Reading a nanobody interface with a DUF5615 domain-containing protein

The starting design is a nanobody that lays its CDR3 loop along a strand of its target, a DUF5615 domain-containing protein from Cytophagales. All structures and binding effects described here come from computation rather than experiment.

Target sequence: MLMLILDAHIPPGLALWITSTFNLECYSAVYLNLRDSNDRENFFAAREKNAIVITKDDDFVSLLNRHGAPPKVIWLTCGNTSKNRLREIFEKNLFRAIQLLETTDLVEITGH

Starting nanobody: QVQLVESGGGLVQAGGSLRLSCAASGFTLSRYTVAWFRRAPGKEREFVAAISESLGLIYYADSVKGRFTISRDHAKNTVSLQMNSLRPEDTAVYYCAASRVVSVDGRYSGKPFYWGQGTRVTVSA

Folding the sequences together gives this model.
Amino acid sequence: MLMLILDAHIPPGLALWITSTFNLECYSAVYLNLRDSNDRENFFAAREKNAIVITKDDDFVSLLNRHGAPPKVIWLTCGNTSKNRLREIFEKNLFRAIQLLETTDLVEITGH
Amino acid sequence: QVQLVESGGGLVQAGGSLRLSCAASGFTLSRYTVAWFRRAPGKEREFVAAISESLGLIYYADSVKGRFTISRDHAKNTVSLQMNSLRPEDTAVYYCAASRVVSVDGRYSGKPFYWGQGTRVTVSA
């Protein structure tokens, strides 16, 4: 089963919305008791779960470049956006992003 | 160590053609997105074209579609930009850039890219 983890900087309520809307297993880092963990700790925790991480954080991308996959990463570069705008972005792009991750380790969603 | 080097820039008359090349040393481009960006005098850098290795994904800016072609030569570890039907507004410094990122929506922020030094293209009227 494919597992997704939303970084703590993404609204935690989107994890339940993604789970129900896309029929995927999605958790917030907040829900997994990783809120107070640094990005490095969260990276290696995601590796152990063989999860895909969804993040806005450049530091997480740097960790991926340094240490390699797993985890694979969906990187949101859409800036500060409303929860509703994030839902729109995910509705349009999430399945495509997951598909691209079959053959690459890092995808970018700009929201364009 | 790790370098991207652009070549093939120069002066050309409008309607002419140029072929830019981007060569990597110190790493293999095969698992990278390679993109061309350009900066015209007095303007911000803009995306031109990108090729993503593993998926055959090629994107072009609207301003160059049908005139420019990006291609990859795995044997030479290079990426080329064939520029046909050149216009004076194509005058710019052209930069090659590489990243392991793949875009879902056809645009790249440019943030995680490693950049070359640029090659100048001048298109005279």

Numbering runs sequentially along each chain, not by an antibody scheme, and residues belong to the binder unless marked as the target's. In CDR3, Val102 and Val104 pair backbone to backbone with the target strand at Leu106 and Glu108. Val101 rests on that strand, while Val104 reaches between it and a helix. Asp105 hydrogen-bonds to the target's C-terminal tail, Lys111 forms a salt bridge with target Asp58, and Lys111 and Pro112 lie against target Trp75. Each round makes one or more swaps in the baseline, the best design so far.

Q: What do V101F, Y108K and K111R do together in CDR3?

A: The variant scores far below the baseline. It cannot be placed reliably on the target, so its new contacts are unknown. Phenylalanine may be too bulky where Val101 meets target Leu106, Val107 and Glu108, but this round cannot single out one swap.

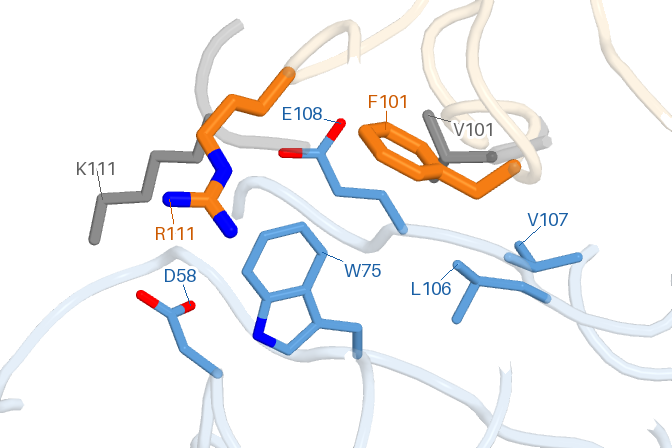
V101F and K111R near target Asp58, Trp75 and Leu106 to Glu108, with old side chains gray, new ones orange and target residues blue. These views use one predicted model apiece and draw its polar contacts as dashes; only those that persist from model to model count as bonds in the text.

Q: How does R107T in CDR3 fare?

A: It outperforms the baseline in silico by a wide margin and is carried forward. Arg107 touches and hydrogen-bonds to target His112; Thr107 gives up that bond and nestles against target Thr110 and His112. A short, less flexible side chain probably fits the tail more economically.

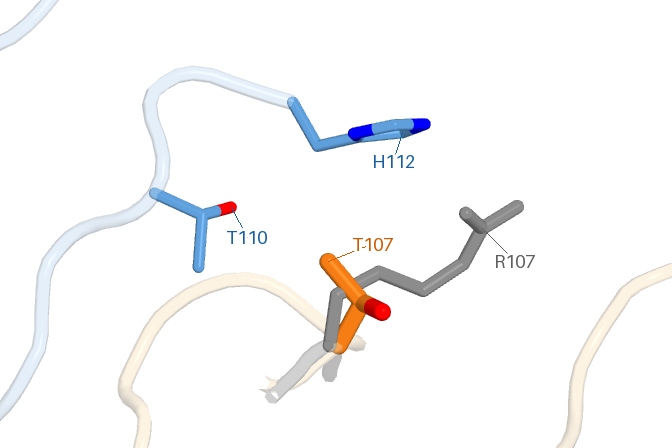
R107T beside target Thr110 and His112.

Q: What follows from S109N, further along CDR3?

A: The modelled interface deteriorates sharply, so serine stays. Ser109 touches target Thr77 and bonds to target Glu108 through both backbone and side chain. Asn109 keeps only the side-chain bond, and Asp105 and Thr107 lose some packing, suggesting that the larger amide displaces the loop.

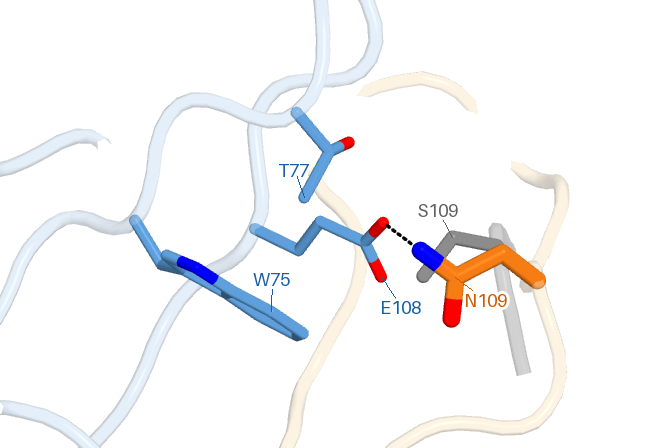
S109N with target Trp75, Thr77 and Glu108.

Q: What happens when S103G removes a CDR3 side chain?

A: The design scores above the baseline and replaces it. Both serine and glycine merely graze target Leu100 and Glu108. Neighbouring Val104, however, trades contact with target Leu100 for Val107 and Glu108, so glycine may let the loop settle onto the strand.

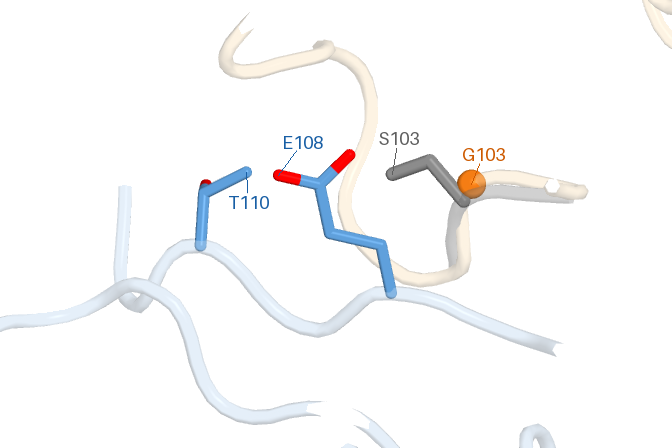
S103G near target Glu108 and Thr110.

Q: How does D105N, which removes a charge from CDR3, compare?

A: It underperforms heavily in silico and is dropped. Asp105 bonds to the backbone of target Thr110, Gly111 and His112, whereas Asn105 bonds only to Thr110, though it newly touches target Asn93. The Lys111 salt bridge also disappears. A carboxylate is likely better at gathering a run of backbone NH groups.

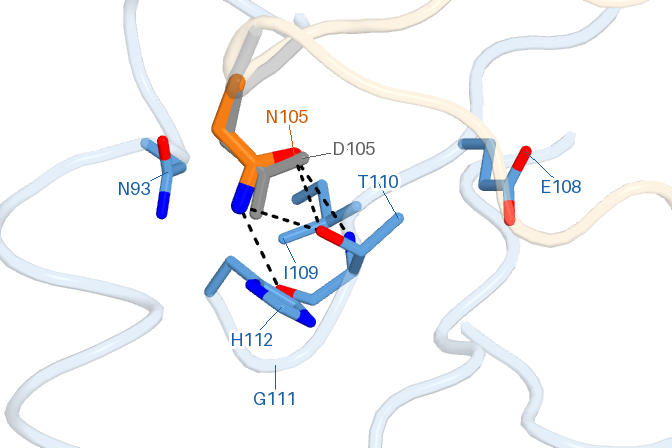
D105N with target Asn93 and Glu108 to His112.

Q: What does L55V do in CDR2?

A: It scores level with the baseline, and leucine remains. In this baseline Leu55 only brushes target Thr103, and Val55 brushes target Thr103 and Thr104. The position appears too peripheral for this size change to matter.

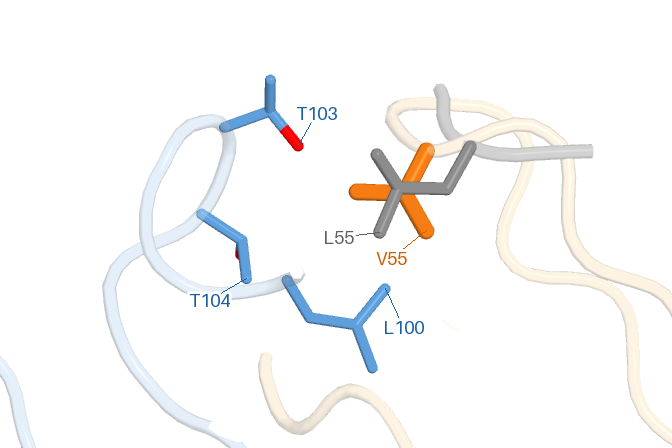
L55V near target Leu100, Thr103 and Thr104.

Q: And R100K, exchanging one positive CDR3 residue for another?

A: The modelled interface is essentially unchanged, and the swap is not kept. Arginine and lysine alike only skim target Thr104 and Leu106, leaving little to gain or lose.

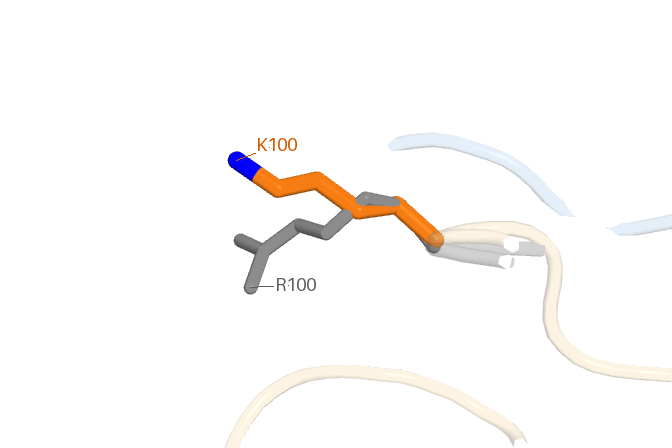
R100K, with no target residue close enough to be drawn.

Q: What comes of combining R100K, V104Y and Y108T in CDR3?

A: The combination falls far below the baseline, with no dependable binding arrangement predicted. R100K is neutral alone, and Tyr108 has little contact with the target. Suspicion falls on replacing Val104, which is surrounded by target helix and strand, although this round does not isolate it.

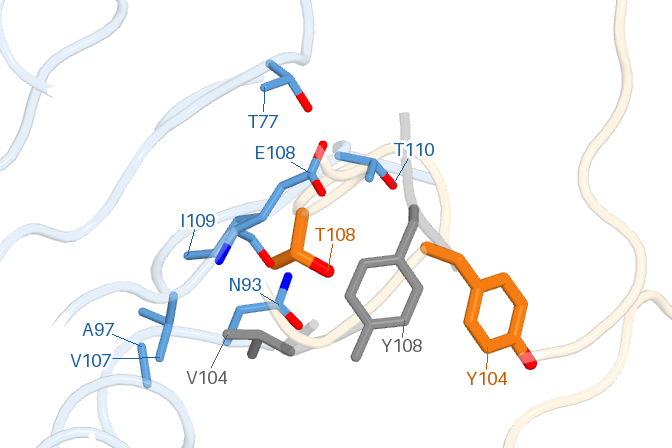
V104Y and Y108T, overlaid on the earlier design's pose, near target Thr77, Asn93, Ala97 and Val107 to Thr110.

Q: How does V101T, a CDR3 swap of similar shape, turn out?

A: It underperforms severely in silico and is discarded. Val101 lies against target Leu106, Val107 and Glu108, but with Thr101 the binder's placement becomes uncertain. Threonine exchanges a methyl for a hydroxyl, so the likely problem is polarity in a spot suited to hydrocarbon.

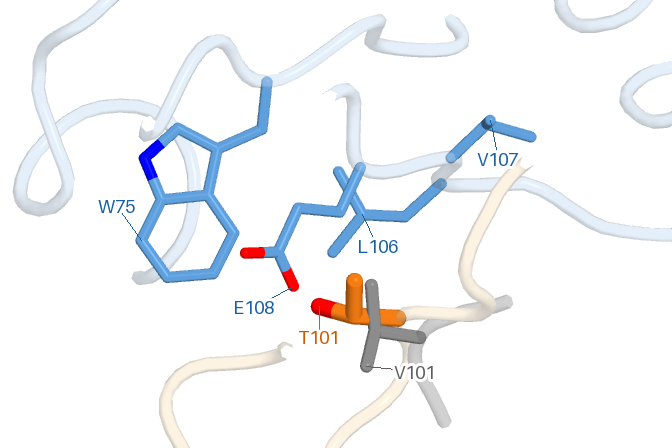
V101T with target Trp75 and Leu106 to Glu108.

Q: What do V101I, K111R and P112G do together in CDR3?

A: The modelled interface improves, and all three enter the baseline. Ile101 reaches target Trp75, keeping target Leu106 and Glu108 but leaving Val107. Arg111 retains the salt bridge and the tryptophan contact and adds target Thr77, which Ser109 releases. Gly112 largely gives up proline's contact with target Trp75. Packing around that ring seems to be redistributed, but no single swap can take the credit.

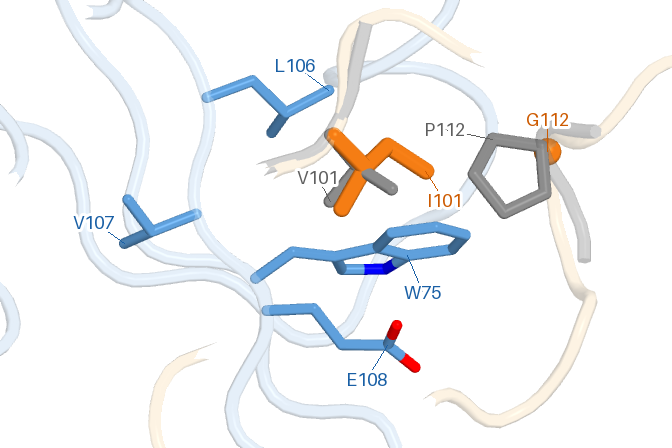
V101I and P112G near target Trp75 and Leu106 to Glu108.

Q: What does V104Y do by itself?

A: It scores far below the baseline, so valine stays. Val104 sits between target Asn93, Arg96 and Ala97 on the helix and target Val107 to Ile109 on the strand. With tyrosine, no trustworthy complex emerges, probably because the ring overfills this pocket. This swap could therefore account for the earlier result with R100K and Y108T.

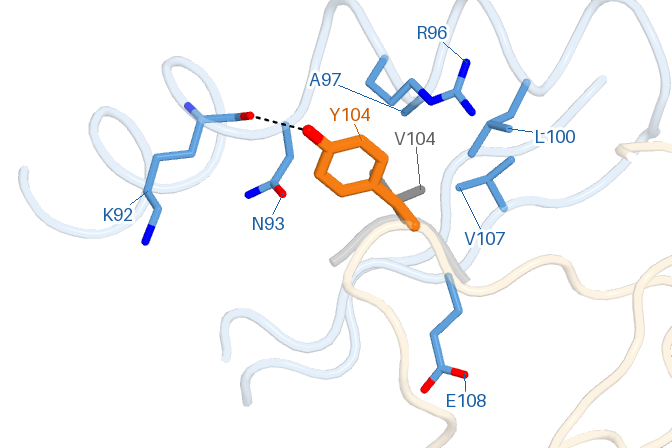
V104Y among target Asn93, Arg96, Ala97, Leu100, Val107 and Glu108.

Q: How does I101M fare?

A: The modelled interface deteriorates greatly, and isoleucine is retained. Met101 keeps isoleucine's partners and adds target Val107, so its own contacts do not explain the drop. Elsewhere, Arg100 and Thr107 gain hydrogen bonds, but Tyr59 in CDR2 loses its bond to target Arg96, and Val104 and Asp105 lose some strand packing. The longer, flexible chain may shift how the binder sits.

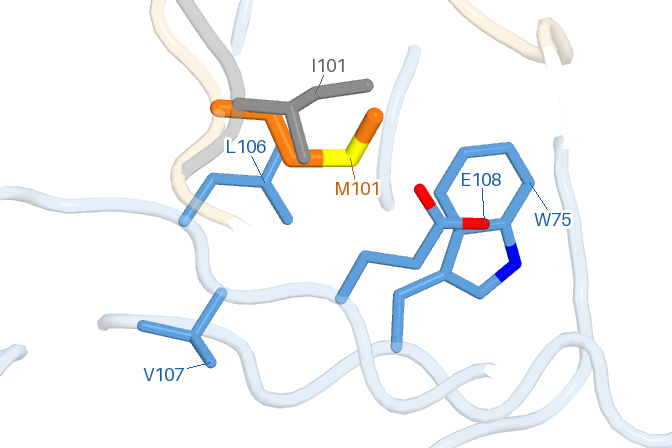
I101M beside target Trp75 and Leu106 to Glu108.

Q: What if G103S restores the original serine?

A: The result is about even, and glycine stays. Either residue makes only glancing contact with target Leu100 and Glu108. Glycine's earlier advantage thus seems to depend on the surrounding sequence.

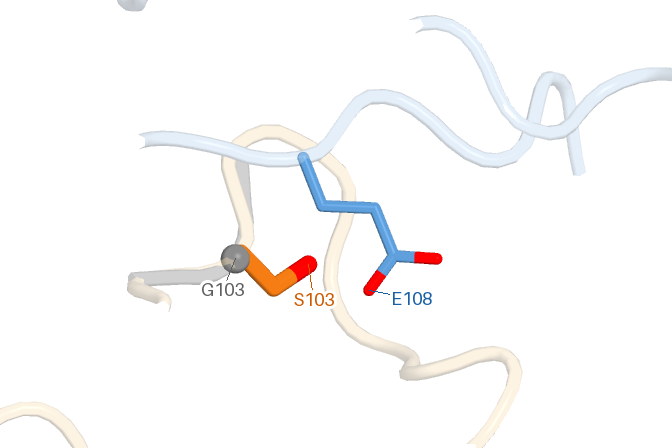
G103S near target Glu108.

Q: What is the effect of R111Y?

A: It performs on a par with the baseline in silico and is not adopted. Tyr111 loses the salt bridge to target Asp58 but, like Arg111, leans on target Trp75 and Thr77. Either the charge contributes little or aromatic packing makes up for it.

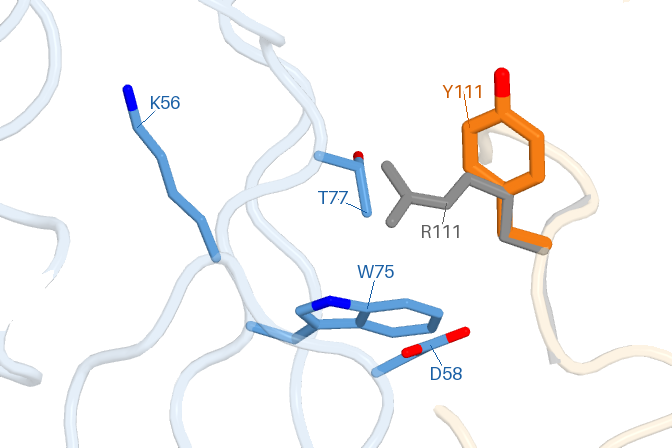
R111Y with target Lys56, Asp58, Trp75 and Thr77.

Q: How does V104L compare?

A: It scores below the baseline and is set aside. Leu104 preserves the backbone bonds to target Arg96 and Glu108, but touches target Leu100 in place of Val107 and Glu108. The Tyr59 hydrogen bond goes, as does some packing by Val102 and Arg111. Even one extra carbon appears to strain the fit, though less than tyrosine does.

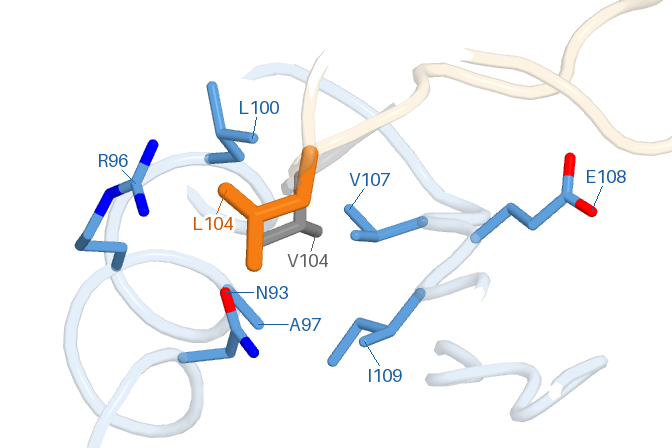
V104L among target Asn93, Arg96, Ala97, Leu100 and Val107 to Ile109.

Q: What about V102F, also in CDR3?

A: The modelled interface holds steady, and valine is kept. Phe102 loses contact with target Leu100 but still touches target Thr104 and pairs with the backbone of target Leu106 and Glu108. This position seems to work mainly through its backbone.

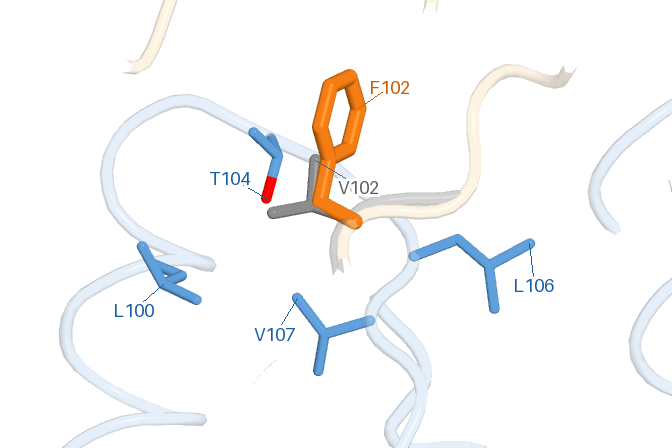
V102F near target Leu100, Thr104, Leu106 and Val107.

Q: What happens with E53D in CDR2 plus I101V and G103S?

A: The variant roughly matches the baseline, which stays in place. The shorter Asp53 loses the hydrogen bond that Glu53 makes to target Thr104. Val101 trades target Trp75 for Val107, Ser103 remains marginal, and Arg111 gains a bond to the backbone of target Lys56. These effects may be small or may cancel out.

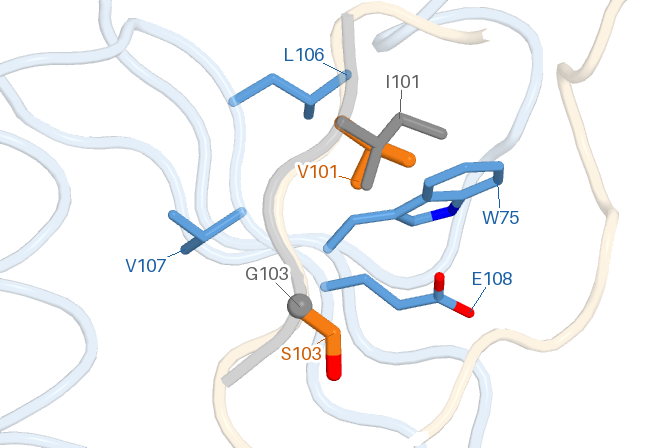
I101V and G103S with target Trp75 and Leu106 to Glu108.

Q: How do I101L, D105L and S109Y fare together?

A: They underperform drastically in silico and are dropped, with no reliable placement to inspect. Leucine's side chain cannot make the bonds of Asp105 to the target's tail, tyrosine is much bulkier than Ser109 beside target Glu108, and Leu101 branches differently from isoleucine. Any of these could contribute.

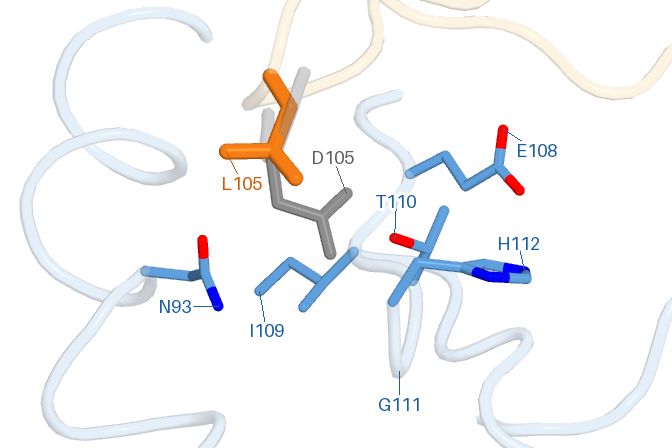
D105L with target Asn93 and Glu108 to His112.

The best design overall carries V101I, S103G, R107T, K111R and P112G. It scores far above the starting nanobody, and its interface is predicted with confidence.

Final nanobody: QVQLVESGGGLVQAGGSLRLSCAASGFTLSRYTVAWFRRAPGKEREFVAAISESLGLIYYADSVKGRFTISRDHAKNTVSLQMNSLRPEDTAVYYCAASRIVGVDGTYSGRGFYWGQGTRVTVSA

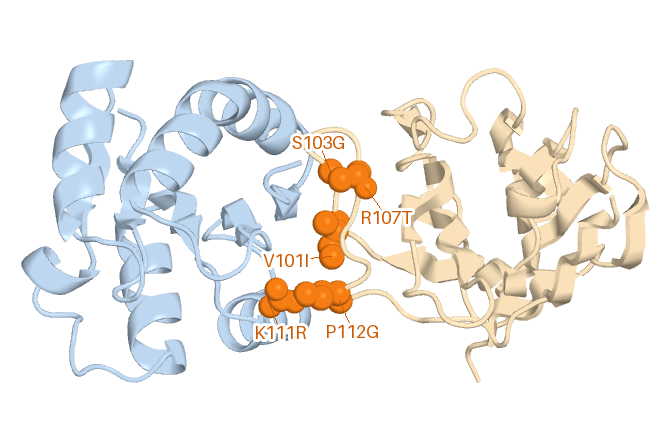
The final complex, with the target pale blue, the binder pale orange and side chains that differ from the start as orange spheres.

Against this target, the predictions favor a CDR3 that pairs its backbone with the target strand through positions 102 and 104 and anchors it with compact, nonpolar, beta-branched side chains. That means valine at 104, between helix and strand, and isoleucine or valine at 101. They also favor aspartate at 105 to hold the backbone of the target's tail, threonine at 107 beside that tail, and serine at 109 to bond with target Glu108. Position 111 suits a long or aromatic side chain against target Trp75, and its salt bridge appears optional.

The swaps tried at binder positions 55, 100 and 102 make little predicted difference, and glycine at 103 helps in only one of the settings tried. The changes to avoid are larger side chains at 104, threonine or methionine at 101, and asparagine in place of Asp105 or Ser109.